User: What is the target?

Advisor: It is EIIAB-Man from an uncultured Clostridium species, possibly just one domain of that protein.

User: Here are the target and the starting design, a 76-residue minibinder.

Target: MVSIIIATHGKLAEGLLDSLEFITGMKDNIRTLSLERSMDVTEYGRILSDTVKEMDDLSGVIVFTDLFLASPYNQAVLGYRNIGKDDKYYVVSGVNLPMLIEAVNLRAMGKDISEIVAEAVENGKEGIHNFMGEYGQSLSVS

Starting design: SSEEEKRRFLALAKENRERIPEQTRRALAGSDLSEEERAEIEADALEEQRQVWREFFADFGEDAEELIEEYERLLQ

A model of the two together, with the target as the first chain:
């Protein structure tokens, strides 16, 4: 089973997992790692790396992070050096619920990790809509 | 190939670093931080990015030192 880690600033990771379980009923083989305000970033990175190693199996690991190029993302990218196989470790920024829902559904269907990541990213993007932007843009075309 | 992969990672490392000043400025736009505090936050973000990529390249076996040197040259 592909392993999922949700790594964010503050309690966003825990909230995302809570909502994911509410919607899908799925919580298995998913870990959260919250970067707390007082936490040393290097220590956070060590804990994340240890979590990846603990969860790593033949199926691989996906780390979902909040902000692109911020500490959870950066530490996850660094953790890559510790798992040995490039094609079995993915780091994805900008996590949202549509992304996680797609990931757990495709994982449950036995899809390959690279496909899970690609489809999760696409579903996360497709789940974002600006009602007034879409409506107003349609009006302004005339 | 291995050489193409190294060039892609170096290009990515340079591109990611170049995004930091704008990202930091936008994240802090509404803050009441001083000019010095803003500069230090940006400098810290740039240093973290540098350390991440140096350690990432350290895992490239025999090529590690060359990659780190080339990355450092890109930063000036």
């Amino acid at each position: 089973m592909v392993s999922i880690i949700i790594a964010t600033h503050g309690k966003l990771a825990e909230g995302l997992l809570d909502s994911l379980e509410f919607i899908t009923g799925m919580k298995d083989n998913i870990r959260t790692l919250s970067l707390e305000r007082s936490m040393d970033v290097t220590e956070y990175g060590r804990i994340l790396s240890d979590t990846v190693k603990e969860m790593d199996d033949l199926s691989g690991v996906i780390v979902f992070t909040d902000l692109f190029l911020a500490s959870p993302y950066n530490q996850a990218v660094l953790g890559y050096r510790n798992i040995g196989k490039d094609d079995k470790y993915y780091v994805v920024s900008g996590v949202n619920l549509p992304m996680l829902i797609e990931a757990v559904n495709l994982r449950a269907m036995g899809k390959d990790i690279s496909e899970i990541v690609a489809e999760a990213v696409e579903n996360g993007k497709e789940g974002i809509h600006n009602f007034m932007g879409e409506y107003g843009q349609s009006l302004s075309v005339s | 190939s291995s050489e193409e992969e190294k060039r892609r990672f170096l290009a990515l490392a340079k591109e990611n670093r170049e995004r930091i000043p704008e990202q930091t400025r936008r994240a802090l736009a509404g803050s009441d931080l001083s000019e010095e505090e803003r500069a230090e936050i940006e400098a810290d973000a740039l240093e973290e990015q540098r350390q991440v990529w140096r350690e990432f390249f350290a895992d490239f076996g025999e090529d590690a030192e060359e990659l780190i040197e080339e990355y450092e040259r890109l930063l000036q």

Where is the site?

Advisor: It centres on the target's Leu67–Phe68–Leu69 loop and the helical stretch from Ser71 to Arg81, which face the binder's first two helices. All structures and binding outcomes here come from computation, not measurement.

User: What do Q23I and A27L do to the binder?

Advisor: Computed binding goes up. In helix 1, Ile23 trades glutamine's hydrogen bond to the target's Phe68 backbone for packing against Phe68 and Leu69, while Leu27 just reaches target Leu67. Nonpolar side chains probably suit this greasy loop. Both mutations are kept.

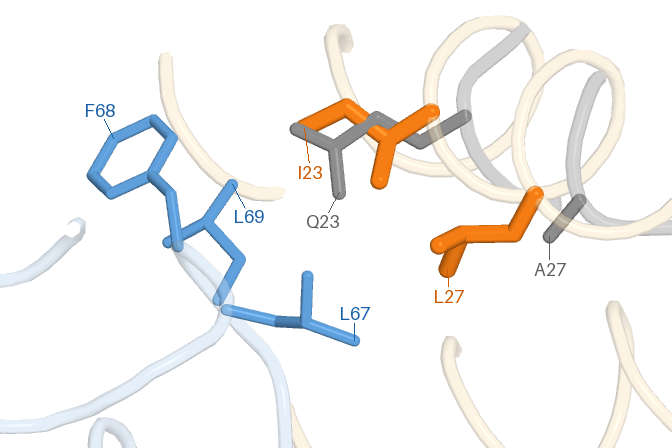
Q23I and A27L beside target Leu67, Phe68 and Leu69, with old side chains gray, new ones orange and target residues blue. In every panel, a dashed line is a polar contact in that particular model; some don't hold up in repeat predictions, and the text doesn't count them.

User: What about adding K6Q, N16H and R19Q?

Advisor: They are predicted to be helpful and carry forward. His16 keeps asparagine's contact with target Leu69 and adds Tyr73, plausibly through its larger ring. Gln19 lies against target Phe68 as arginine did, and position 6 stays off the interface. Binder Glu55 also gains a salt bridge to target Arg81.

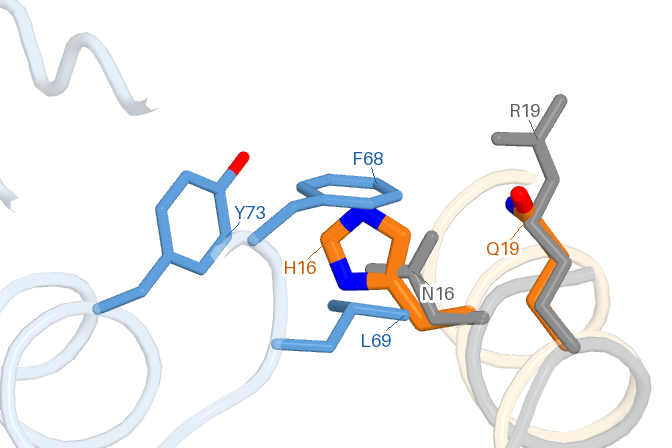
N16H and R19Q with target Phe68, Leu69 and Tyr73.

User: And F9V, L27F, E48M and Q49R?

Advisor: This design is far inferior by the score and is dropped. No reliable binding arrangement emerges. One suspect is methionine, which cannot reproduce the hydrogen bonds from Glu48, in binder helix 2, to target Ser71 and Gln75.

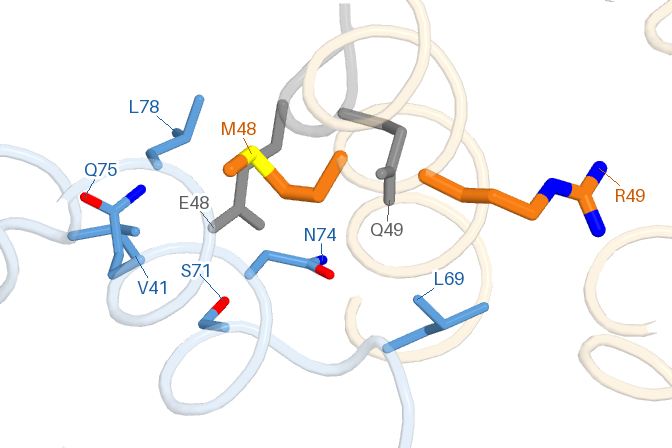
E48M and Q49R near target Leu69, Ser71, Asn74 and Gln75.

User: How do R17Y, I20T, D59S and E69A fare?

Advisor: They are predicted to stabilize the complex, giving the best design so far. Thr20 only grazes target Leu69, where isoleucine packed, and Ser59 rests on target Arg81 as aspartate did. Binder positions 17 and 69 make no lasting contact. Binder Leu27 now settles against target Leu67, but the contacts leave the gain largely unexplained.

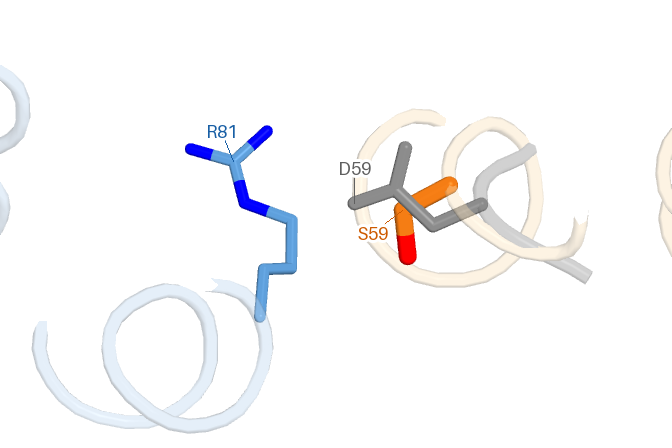
D59S next to target Arg81.

User: What happens with T20I, V52F, W53F and E55W?

Advisor: Computed binding goes down sharply, so they are discarded. The binder has no dependable placement. Phenylalanine may crowd Val52's spot against target Asn74, Val77 and Leu78, and tryptophan cannot replace Glu55's salt bridge to target Arg81.

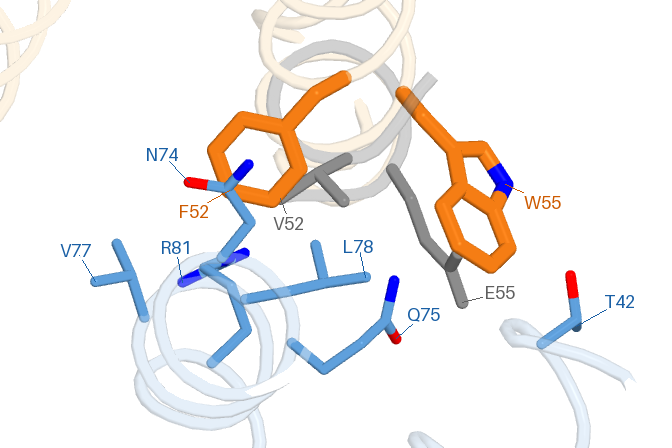
V52F and E55W facing target Asn74, Val77, Leu78 and Arg81.

User: And L75I alone?

Advisor: It is predicted to be advantageous and joins the best design so far. This position in binder helix 3 has no steady target contact with either side chain, so the interface offers no explanation.

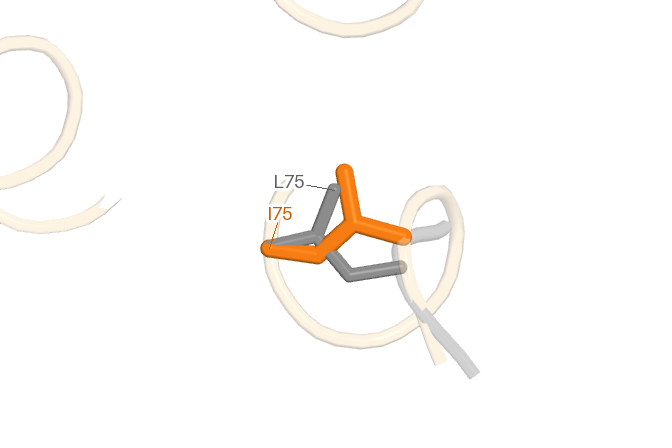
L75I, with no target residue close enough to draw.

User: What do H16Y and E48Q do?

Advisor: The pair is predicted to be very harmful and is not kept. Tyr16 adds contact with target Phe68 and a hydrogen bond to Tyr73. However, neutral Gln48 bonds to target Asn74 in place of Ser71 and Gln75, and binder Val52 loses target Asn74 and Val77. Those losses may outweigh the additions.

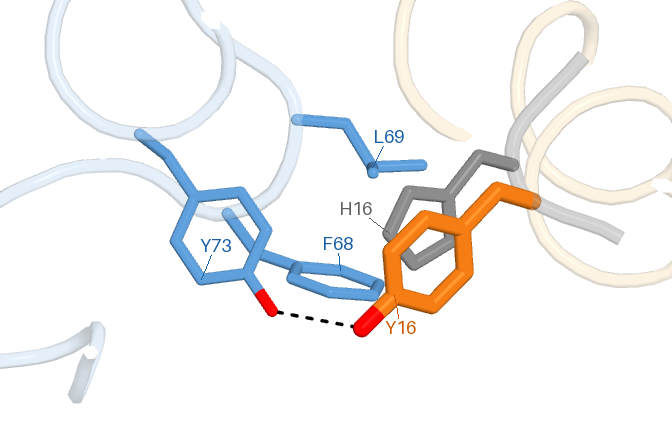
H16Y beside target Phe68, Leu69 and Tyr73.

User: How about F9Y, L27Q, E48A and F56V?

Advisor: They are predicted to destabilize the complex severely and are set aside. No convincing complex is modelled. Alanine cannot make Glu48's hydrogen bonds, and valine probably covers less of target Val77 and Tyr80 than Phe56 does.

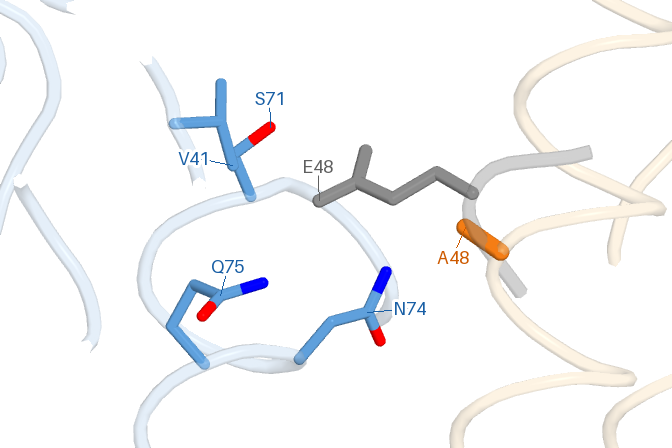
E48A near target Val41, Ser71, Asn74 and Gln75.

User: What comes of I23V with F56K?

Advisor: Computed binding falls steeply, so neither stays. The shorter Val23 holds target Leu69 but loses Phe68. Lys56 still lies on target Val77 and Tyr80, even bonding to the Val77 backbone, while binder Val52 loses Val77. A charged chain is probably a poor substitute for a ring on this hydrophobic patch.

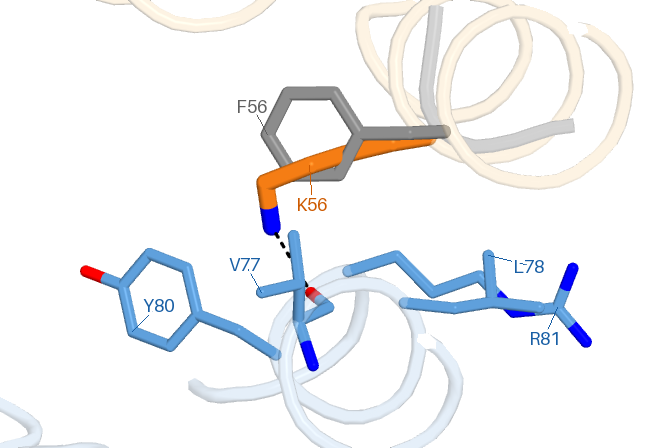
F56K among target Val77, Leu78, Tyr80 and Arg81.

User: And F56K with E5K and L27N?

Advisor: This combination is predicted to be highly damaging and is rejected. Lys56 now merely brushes target Arg81, and Lys5 lacks glutamate's hydrogen bond to target Tyr80. Asn27 still meets target Leu67, but binder Phe9 and Trp53 leave Tyr80 and Val77, suggesting that this end of the interface loosens.

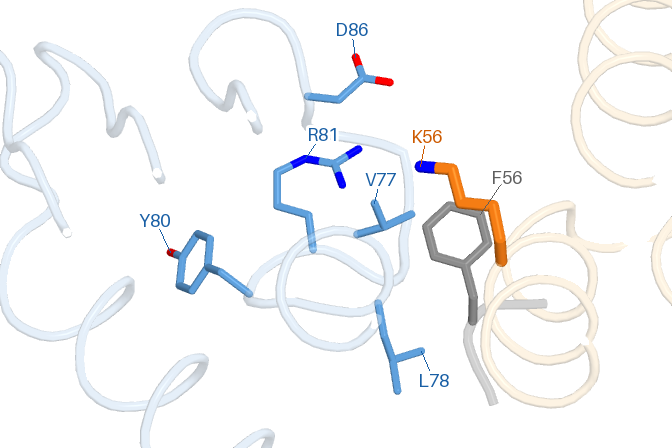
F56K with target Val77, Tyr80, Arg81 and Asp86.

User: What about E5L, T20V, E48K and S59T?

Advisor: By the score, the design is much inferior and goes no further. Lys48 has no steady contact, Leu5 only skims target Tyr80, and Val20 grazes target Leu69 as threonine did. Thr59 gains hydrogen bonds to target Arg81, but binder Glu55 loses its salt bridge there. The new bonds apparently cannot compensate.

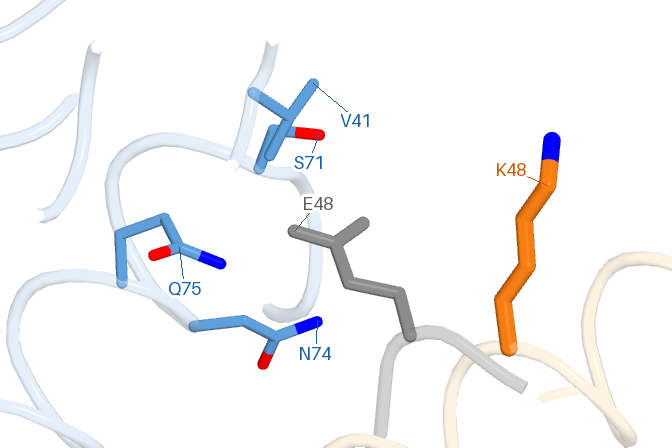
E48K opposite target Val41, Ser71, Asn74 and Gln75.

User: How do F9Y, Q19W and E55Y turn out?

Advisor: They are predicted to be strongly destabilizing and are left behind. How this binder would sit is uncertain. Tyrosine removes the charge Glu55 offers target Arg81, and the larger residues at binder positions 9 and 19 may fit poorly against target Tyr80 and Phe68.

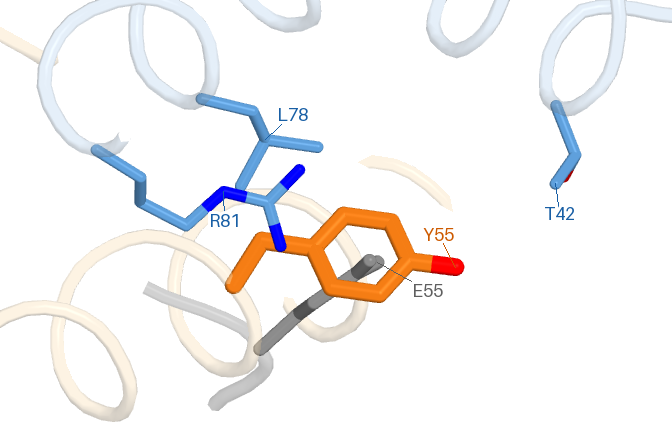
E55Y near target Thr42, Leu78 and Arg81, with the variant laid onto the earlier design's pose.

User: And F9Q, L27E and E48K?

Advisor: Computed binding drops a long way, and none is retained. No trustworthy arrangement is found. Polar residues replace the binder's hydrophobic partners for target Tyr80 and Leu67, and lysine cannot accept hydrogen bonds as Glu48 can. Any of these could contribute.

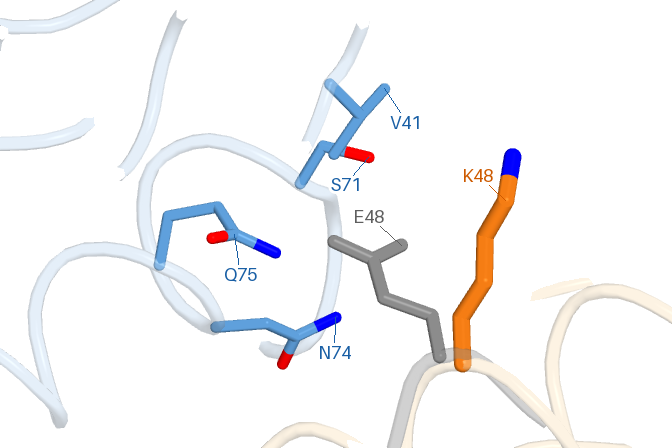
E48K by target Ser71, Asn74 and Gln75, with the variant overlaid on the earlier design's pose.

User: What is the effect of A11E, I23Q and L27A?

Advisor: They are predicted to be harmful and are not adopted. Binder position 11 stays off the interface. Gln23 still touches target Phe68 and Leu69, but Ala27 no longer reaches Leu67, and binder Val52 and Phe56 lose target Val77. Restoring the starting residues at 23 and 27 seems to weaken the modelled hold on the loop.

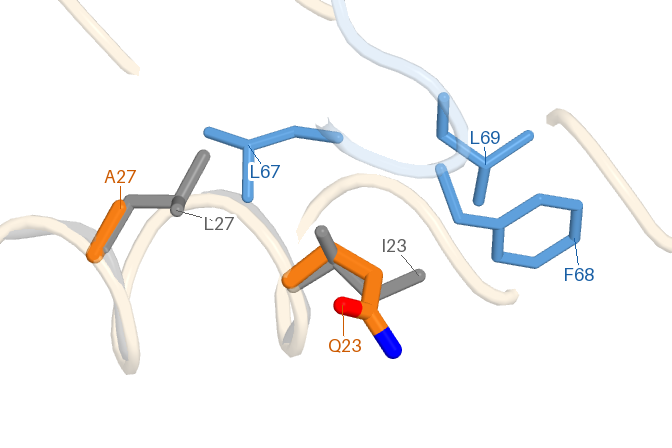
I23Q and L27A alongside target Leu67, Phe68 and Leu69.

User: What do H16W and Q49N bring?

Advisor: The predicted damage is large, so both are dropped. Trp16 extends histidine's contacts to target Asn74 and Val77, while the shorter Asn49 loses glutamine's hydrogen bond to Asn74. That loss or the indole's bulk may be responsible; broader contact need not mean a better fit.

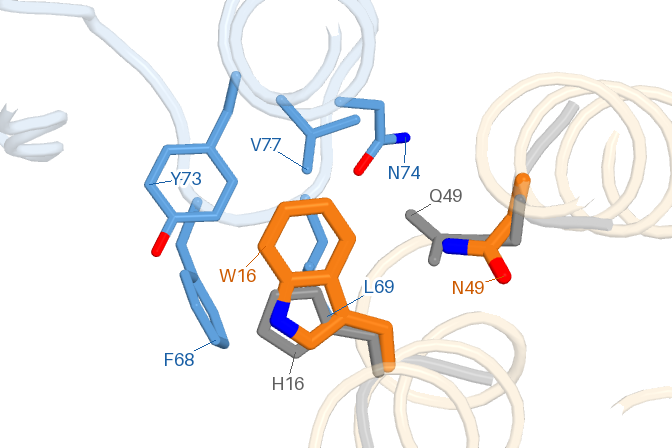
H16W and Q49N around target Leu69, Tyr73, Asn74 and Val77.

User: How about H16Y, E48K, Q49W and E55D?

Advisor: The result is far inferior by the score and is discarded. It has no credible bound arrangement. The mutations alter the binder's polar partners for target Ser71, Asn74, Gln75 and Arg81 all at once, so none can be singled out.

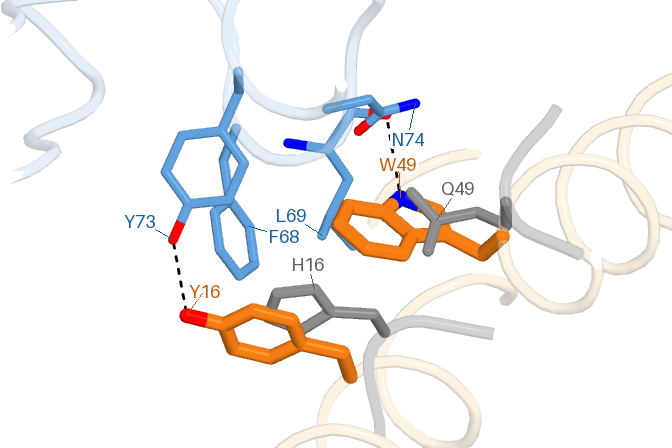
H16Y and Q49W with target Phe68, Leu69, Tyr73 and Asn74.

User: And E5R, Q19L and E55D?

Advisor: Computed binding goes down heavily, leaving the best design so far unchanged. The binder's placement is unresolved. Asp55 keeps its charge but may be too short for target Leu78 and Arg81. Arg5 could also disrupt the bond to target Tyr80, and Leu19 changes the partner of target Phe68.

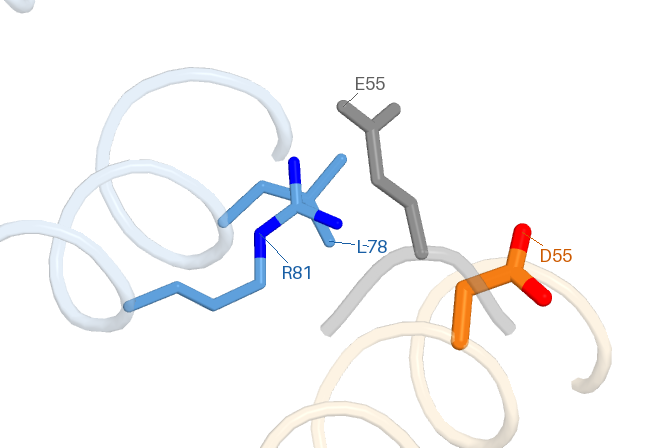
E55D beside target Leu78 and Arg81.

User: Which design is best overall?

Advisor: The one combining K6Q, N16H, R17Y, R19Q, I20T, Q23I, A27L, D59S, E69A and L75I. It is far superior to the start by the score, and its interface is predicted with confidence.

Final design: SSEEEQRRFLALAKEHYEQTPEITRRLLAGSDLSEEERAEIEADALEEQRQVWREFFASFGEDAEELIAEYERLIQ

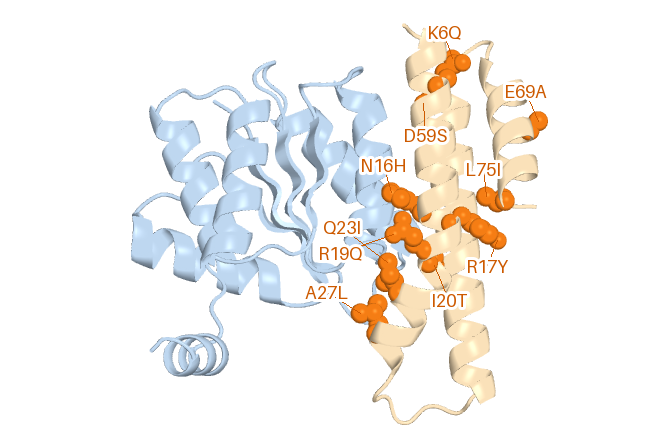
The whole final complex, with the target pale blue, the binder pale orange and side chains that differ from the start as orange spheres.

User: What does this target want from a binder?

Advisor: The predictions favor hydrophobic packing on either side of a polar centre, though grouped mutations leave individual roles inferred. At the target's Leu67–Leu69 loop, they favor binder Ile23 and Leu27, supported by His16 and Gln19. Around target Val77, Leu78 and Tyr80, they favor a compact Val52 and the aromatic Phe9, Trp53 and Phe56.

The preferred polar pairings are binder Glu48 with target Ser71 and Gln75, Gln49 with target Asn74, Glu5 with target Tyr80, and Glu55 with target Arg81, which the small Ser59 also touches.

The predictions argue against replacing Glu48 or Glu55, placing lysine at 56, enlarging His16, or putting smaller or polar residues at 23 and 27.